Side-chain recognition between a minibinder and a heavy metal-responsive transcriptional regulator

The surface covered by the binder lay on a heavy metal-responsive transcriptional regulator from Actinomycetota. It took in a helix bearing a lysine, a threonine and neighboring tyrosines, the end of another helix with the loop that followed it, and an adjoining patch of acidic and basic side chains. The binder was a helical protein of 73 residues.

The target sequence, which may be one domain of the full protein: MQIGELGQQLGVNPKTIRYYESIGLLPEPARSSSGYRVYDEADAERLGFIKAAQRLGLALDEVREILALRDGGQAPCAYVRTVISREVADIDQRLDELHRLRGELVALEQRARDASGEGAICGLIEHVRQKSAP

The starting binder: MLERFERAMRGYRGTSDPAAQVRYLVAALNALAVMYDDRKLAAWADDMRGDEDDIEDMYLFARRVARQWRRQQ

Computed backbone of the complex, before any changes:
């Protein structure tokens, strides 16, 4: 099939298909006797996989590694598990950071309530500045 | 460039107009291309100007490249 047919089948712009070829996600296509790109079912399956990986949020280098494992005849499941675990850990770290920030703000809010008024705002800001100093 | 990328992505999220969405995503991709010194990514971003049919593909690609950048920091 030609690039337009492949793009229509997978919902991918031909410009994007050519870009994927230029960066090695897709192999260099076969050429017809007239010189135009020719794609087969293996190309369609590979592009479909690249789109599925995109929906999972995999980084480009992770997609390359999975494709390299498949090309070498290896099942990529262990690597995919590693990638997912890394993403979960990154999310957990961000949650912990947000939780700590929330706790700091709650504590500052409580100090402002315990202070007897408007002068406490200046002291509250200075307290935060001093805690952040190296 | 990271600030330009984040500003462009905020612009993308702040509009439902497809033409504006394409402009923001092209700007985001170009910022990433500068961050990585990636001329092929820049060329692809330029090719996608005015192409409203591929907004989702551009968005997801920009997110994947940015995720990779964050992991390398």
């Amino acid at each position: 099939m030609q690039i337009g047919e492949l793009g229509q089948q997978l919902g991918v712009n031909p410009k994007t298909i050519r870009y994927y070829e230029s960066i090695g996600l897709l192999p260099e296509p076969a050429r017809s006797s007239s010189g135009y790109r020719v794609y087969d079912e293996a190309d369609a399956e590979r592009l479909g996989f690249i789109k599925a990986a995109q929906r999972l949020g995999l980084a480009l280098d992770e997609v390359r590694e999975i494709l390299a494992l498949r090309d070498g005849g290896q099942a990529p499941c262990a690597y995919v598990r590693t990638v997912i675990s890394r993403e979960v850990a990154d999310i957990d770290q961000r949650l912990d950071e947000l939780h700590r920030l929330r706790g700091e703000l709650v504590a500052l809010e409580q100090r402002a309530r315990d202070a007897s008024g408007e002068g406490a705002i200046c002291g509250l800001i200075e307290h935060v500045r001093q805690k952040s100093a190296p | 460039m990271l600030e330009r990328f984040e500003r462009a992505m905020r612009g993308y999220r702040g509009t439902s107009d497809p033409a504006a969405q394409v402009r923001y995503l092209v700007a985001a991709l170009n910022a990433l291309a500068v961050m990585y010194d990636d001329r092929k990514l820049a060329a692809w971003a330029d090719d996608m100007r005015g192409d409203e049919d591929d907004i989702e593909d551009m968005y997801l690609f920009a997110r994947r490249v940015a995720r990779q950048w964050r992991r390398q920091q």

All structures were computed, and each change in binding reflected how a predictive model rated the interface, with nothing measured. Each mutant was compared with the parent sequence, meaning the best design up to that point.

The replacement Q68V altered a glutamine in the binder's fourth helix that rested against target Asp61 and hydrogen-bonded to its backbone. The mutant was a poorer predicted binder and was set aside. It could not be placed reliably on the target, so its contacts were unknown, but a valine side chain has no means of making the glutamine's hydrogen bond.

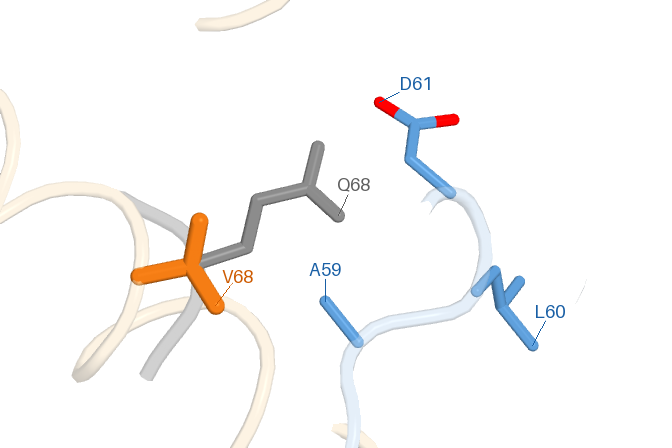
The Q68V site beside target Ala59, Leu60 and Asp61, with the old side chain in gray, the new one in orange and target residues in blue. These views use one predicted model apiece and draw its polar contacts as dashes; the description keeps to bonds found in a majority of the models.

In the loop between the binder's third and fourth helices, D51E lengthened an aspartate that formed a hydrogen bond with target Asn13 and a salt bridge with target Lys15. Predicted binding was far stronger, and this mutant became the parent sequence. Glutamate kept both interactions, while binder Met48 gained contact with target Asn13 and binder Arg71 paired with target Asp90. The extra methylene may have let the binder settle more comfortably without giving up the charge pair.

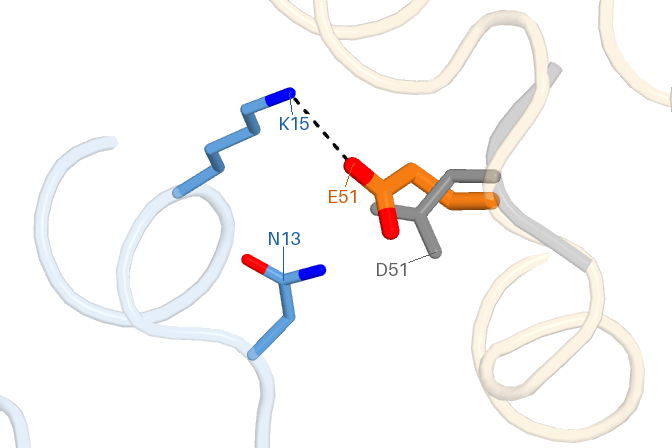
D51E with target Asn13 and Lys15.

Binder Phe61, in the fourth helix, lay against target Tyr19 and Tyr20. The replacement F61I was computed to be unfavorable, and phenylalanine stayed. Isoleucine still met both tyrosines, but binder Gln68 lost a hydrogen bond to the backbone of target Leu60, while binder Arg64 gained one to that of target Gly57. Exchanging a flat ring for a branched chain may have shifted the helix along the target loop.

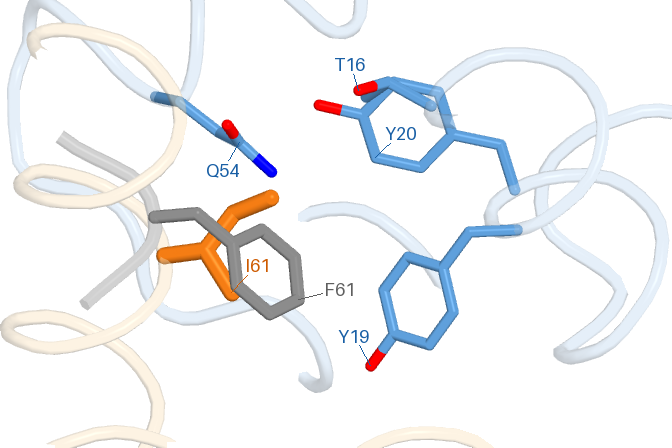
F61I among target Thr16, Tyr19, Tyr20 and Gln54.

W44S removed a tryptophan in the binder's third helix that hydrogen-bonded to target Thr16 and covered both that residue and target Tyr19. The result was a far poorer predicted binder, which was not kept. No dependable bound arrangement emerged. Serine, although able to form hydrogen bonds, probably lacked the reach and broad surface of the indole ring.

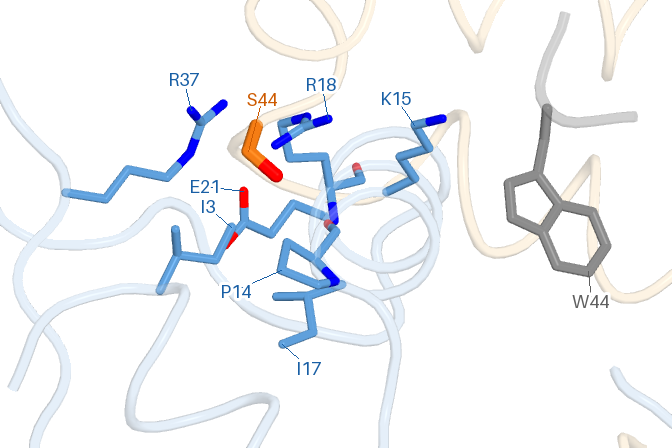
W44S laid onto the parent's pose, near target Pro14, Lys15, Ile17 and Arg18.

In the same helix, L41S changed a leucine that only grazed target Tyr19. Predicted binding was much weaker, and leucine was retained. The mutant's position on the target was uncertain, and so slight an original contact did not explain so large a loss. Leucine may have supported the binder's own fold or braced nearby interface side chains.

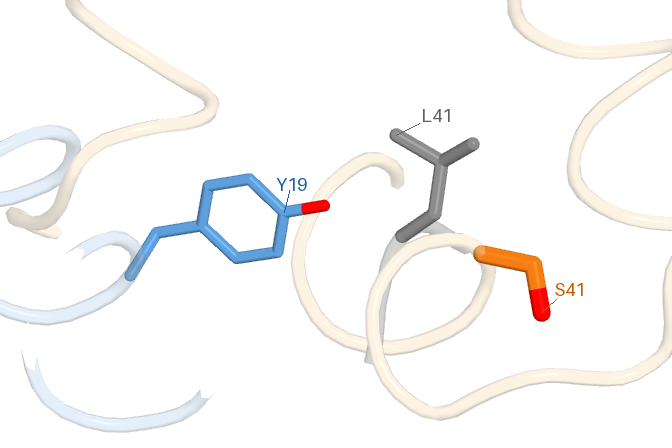
L41S superimposed on the parent's pose, with target Tyr19.

R64S shortened an arginine in the binder's fourth helix that lay across target Gln54, Leu58 and Ala59. This mutant was a better predicted binder, and the parent sequence became D51E/R64S. Serine sat against target Ala59 and Leu60, and its backbone hydrogen-bonded to that of the leucine. Binder Asp57 gained a salt bridge with target Lys51 and binder Arg63 a hydrogen bond to the backbone of target Gln54, although binder Met48 and Glu51 let go of target Asn13. Removing a charged group from this largely nonpolar spot plausibly allowed the main chains to draw together.

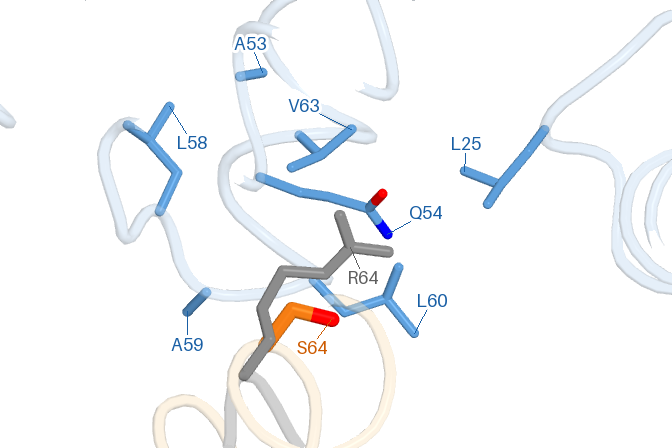
R64S with target Gln54, Leu58, Ala59 and Leu60.

S64D put a carboxylate in place of that serine, which touched target Ala59 and Leu60. The replacement was computed to be highly unfavorable, so serine remained. Aspartate kept the same neighbors but lost the main-chain hydrogen bond, and binder Arg63 and Gln68 lost theirs to the backbone at target Arg55 and Asp61, respectively. A negative charge was probably costly to shield from water among nonpolar side chains and backbone carbonyls.

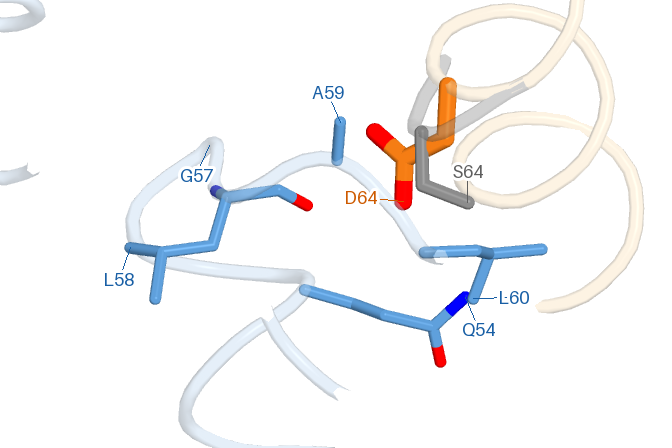
S64D beside target Gln54 and the stretch from Gly57 to Leu60.

F61I was also made in the D51E/R64S parent, where the phenylalanine contacted target Tyr19, Tyr20, Ile23 and Leu60. Predicted binding was essentially unchanged, and the parent stood. Isoleucine reached only the tyrosines, but binder Met48 and Glu51 regained target Asn13, perhaps in compensation. The cost of losing the ring thus appeared to depend on the residue at binder position 64, a helical turn away.

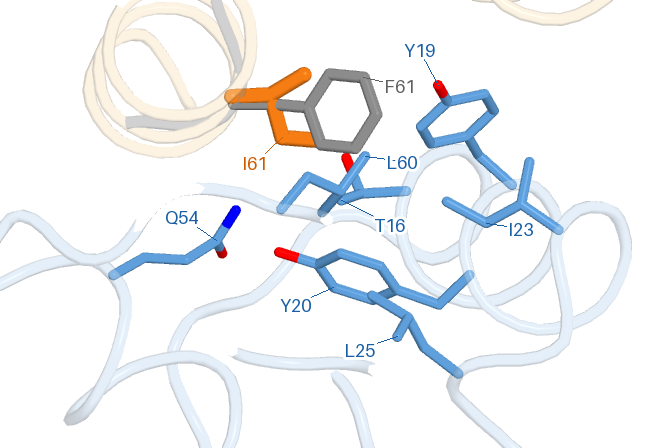
F61I with target Tyr19, Tyr20, Ile23 and Leu60.

Q68R placed a positive charge where binder Gln68 hydrogen-bonded to the backbone of target Asp61. Predicted binding weakened, and the replacement was dropped. Arginine formed a salt bridge with that aspartate, but the backbone bond disappeared and binder Arg71 lost its own bridge to the same residue. One ion pair seemed merely to have displaced another. Taken with the valine mutant, this suggested that glutamine's bond to the backbone was the valuable feature.

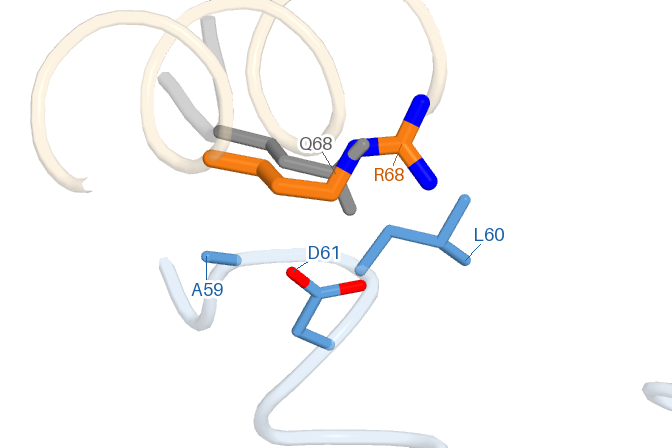
Q68R next to target Ala59, Leu60 and Asp61.

Binder Arg67, also in the fourth helix, hydrogen-bonded to the backbone of target Gly57, touched target Ala59 and paired with target Glu87, while lying close to target Arg94. R67L was computed to be about neutral and was not adopted. Leucine retained only the alanine contact. Relief of repulsion between the arginines may have offset the lost polar interactions.

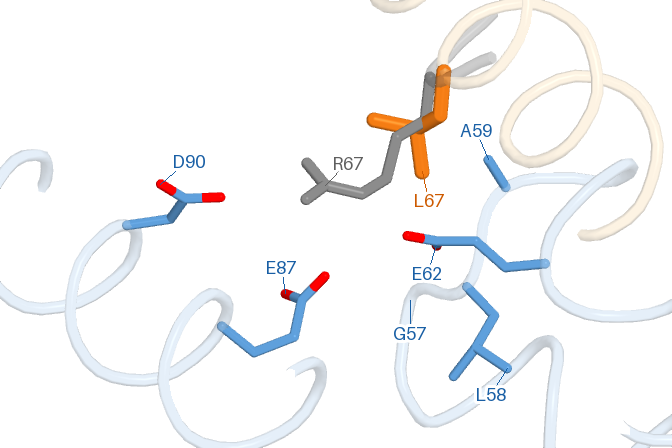
R67L with target Gly57, Ala59, Glu62 and Glu87.

Near the start of that helix, E56N replaced a glutamate that formed a salt bridge with target Arg55. The mutant was neither a better nor a poorer predicted binder, and the parent was kept. Asparagine found no lasting partner on the target, implying that the bridge contributed little, as is common for ion pairs exposed to water.

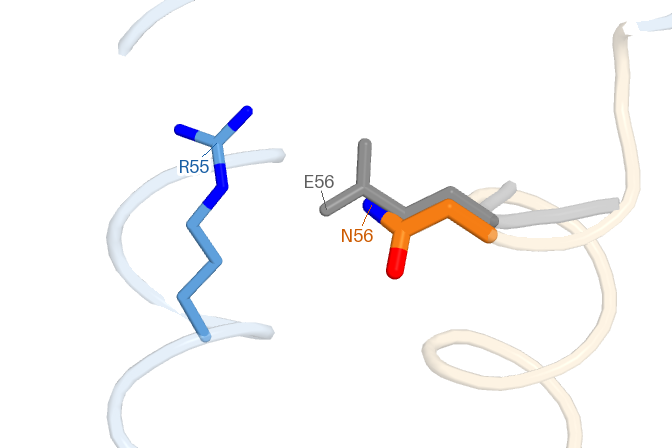
E56N and target Arg55.

W44Y substituted tyrosine for the binder tryptophan that lay over target Thr16 and Tyr19. Predicted binding held about level, and tryptophan stayed in the parent. Tyrosine reproduced both contacts and the hydrogen bond to the threonine. Set beside the serine mutant, this pointed to a need for an aromatic ring with a hydrogen-bonding group.

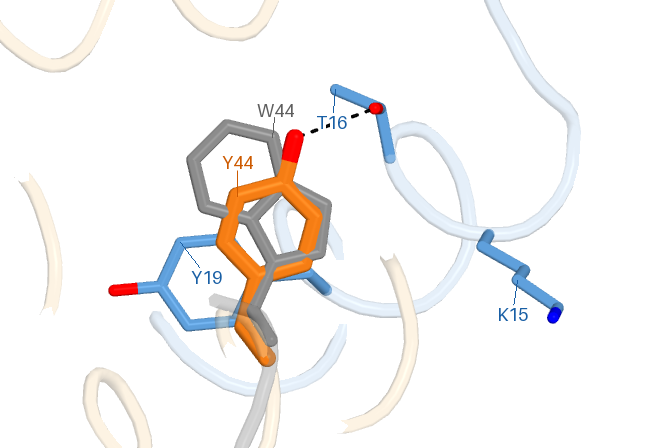
W44Y against target Lys15, Thr16 and Tyr19.

S64M introduced a long, flexible side chain where the binder's serine adjoined target Ala59 and Leu60. It made little difference to predicted binding and was not carried forward. Methionine kept these neighbors and extended to target Val63, but the main-chain hydrogen bond was absent and binder Phe61 lost touch with target Leu60. Since serine and methionine both fared better than arginine or aspartate, absence of charge probably mattered more here than small size.

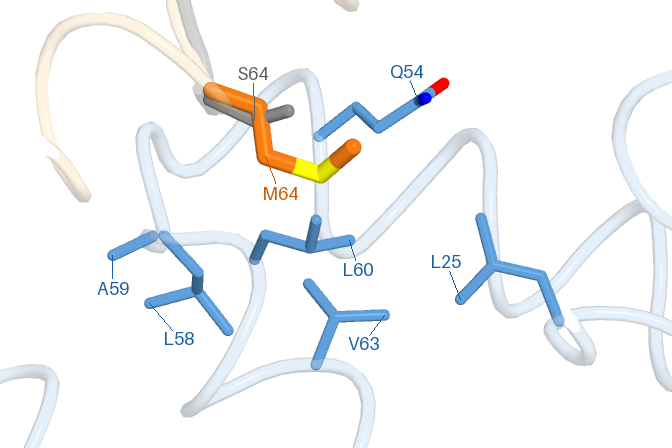
S64M among target Leu58, Ala59, Leu60 and Val63.

D57Q removed the charge from a fourth-helix aspartate that paired with target Lys51. The mutant was a comparable predicted binder, leaving the parent as it was. Glutamine leaned on target Tyr20 and hydrogen-bonded to it and to target Gln54, apparently an even exchange for the salt bridge.

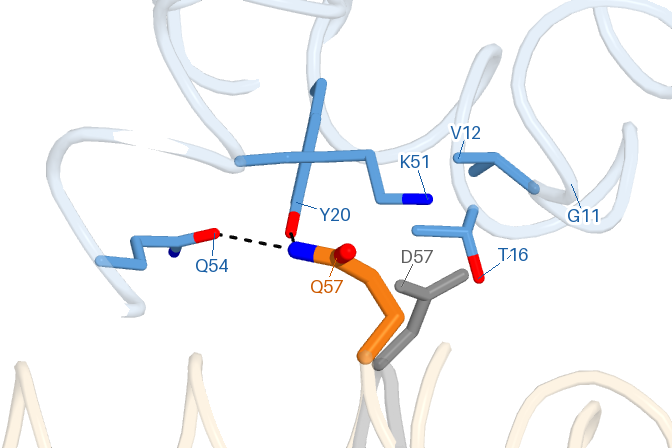
D57Q with target Tyr20, Lys51 and Gln54.

L41I exchanged the binder leucine at the fringe of target Tyr19 for its isomer. The replacement was computed to be unfavorable and was discarded. Isoleucine made the same marginal contact, while binder Met48 slipped off target Lys15 and binder Val65 met target Leu60. These shifts offered no clear explanation. With serine also disfavored, leucine's shape may have counted along with its hydrophobicity, since branching next to the backbone suits a helix less well.

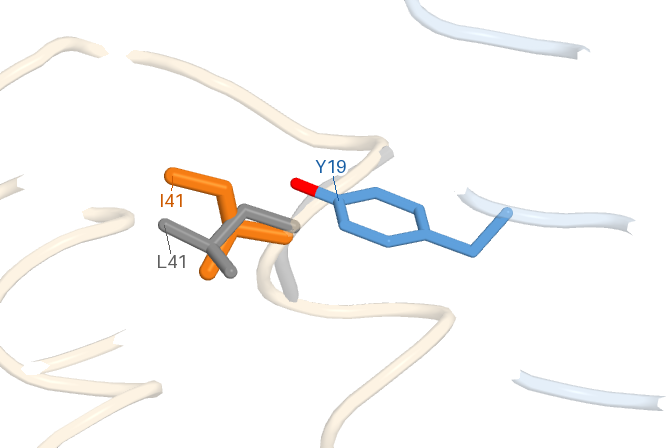
L41I near target Tyr19.

D57L put a hydrocarbon side chain in place of the binder aspartate that bridged to target Lys51. Predicted binding was weaker, and aspartate was retained. Leucine contacted target Val12 instead, and binder Ser64 no longer nestled against target Leu60. Because glutamine had been tolerated, the likely fault was the lack of any polar group to engage target Tyr20, Lys51 or Gln54.

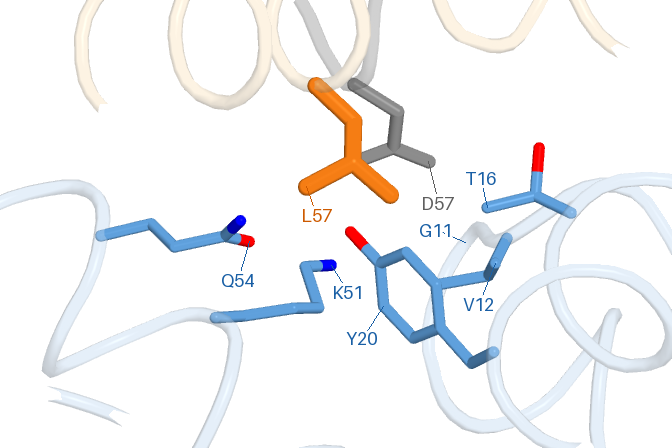
D57L with target Val12, Tyr20, Lys51 and Gln54.

The best design overall was D51E/R64S, a far better predicted binder than the start, with a confidently modelled interface. Its sequence was: MLERFERAMRGYRGTSDPAAQVRYLVAALNALAVMYDDRKLAAWADDMRGEEDDIEDMYLFARSVARQWRRQQ

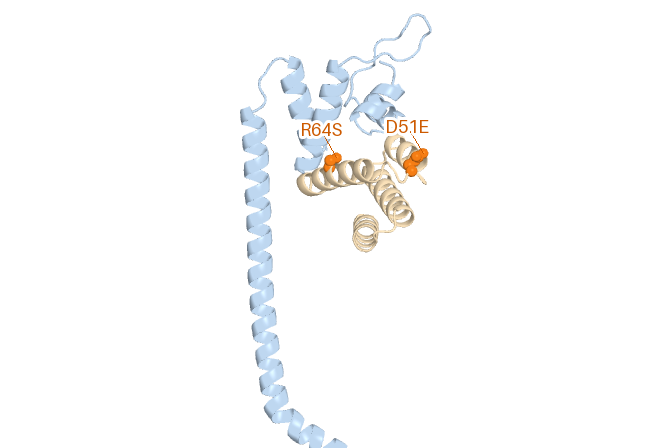
The whole final complex, with the target in pale blue, the binder in pale orange and the D51E/R64S side chains as orange spheres.

Against this target, the predictions favored a binder that covered the tyrosine-bearing helix with large side chains and hydrogen-bonded to the backbone around the nearby loop. Binder position 44 called for tryptophan or tyrosine over target Thr16 and Tyr19, and position 41 for leucine, despite its scant contact. Phenylalanine was the safer choice at binder position 61, where isoleucine matched it only alongside Ser64. Glutamate was much preferred to aspartate at position 51, facing target Lys15. Along the binder's fourth helix, the favored residues were a polar aspartate or glutamine at 57, an uncharged serine or methionine at 64, and glutamine at 68 to reach the backbone of target Asp61.

The salt bridges from binder positions 56 and 67 could each be given up with little predicted effect. The choices to avoid in the binder were serine at 44, serine or isoleucine at 41, leucine at 57, valine or arginine at 68, and a charge at 64, especially a negative one.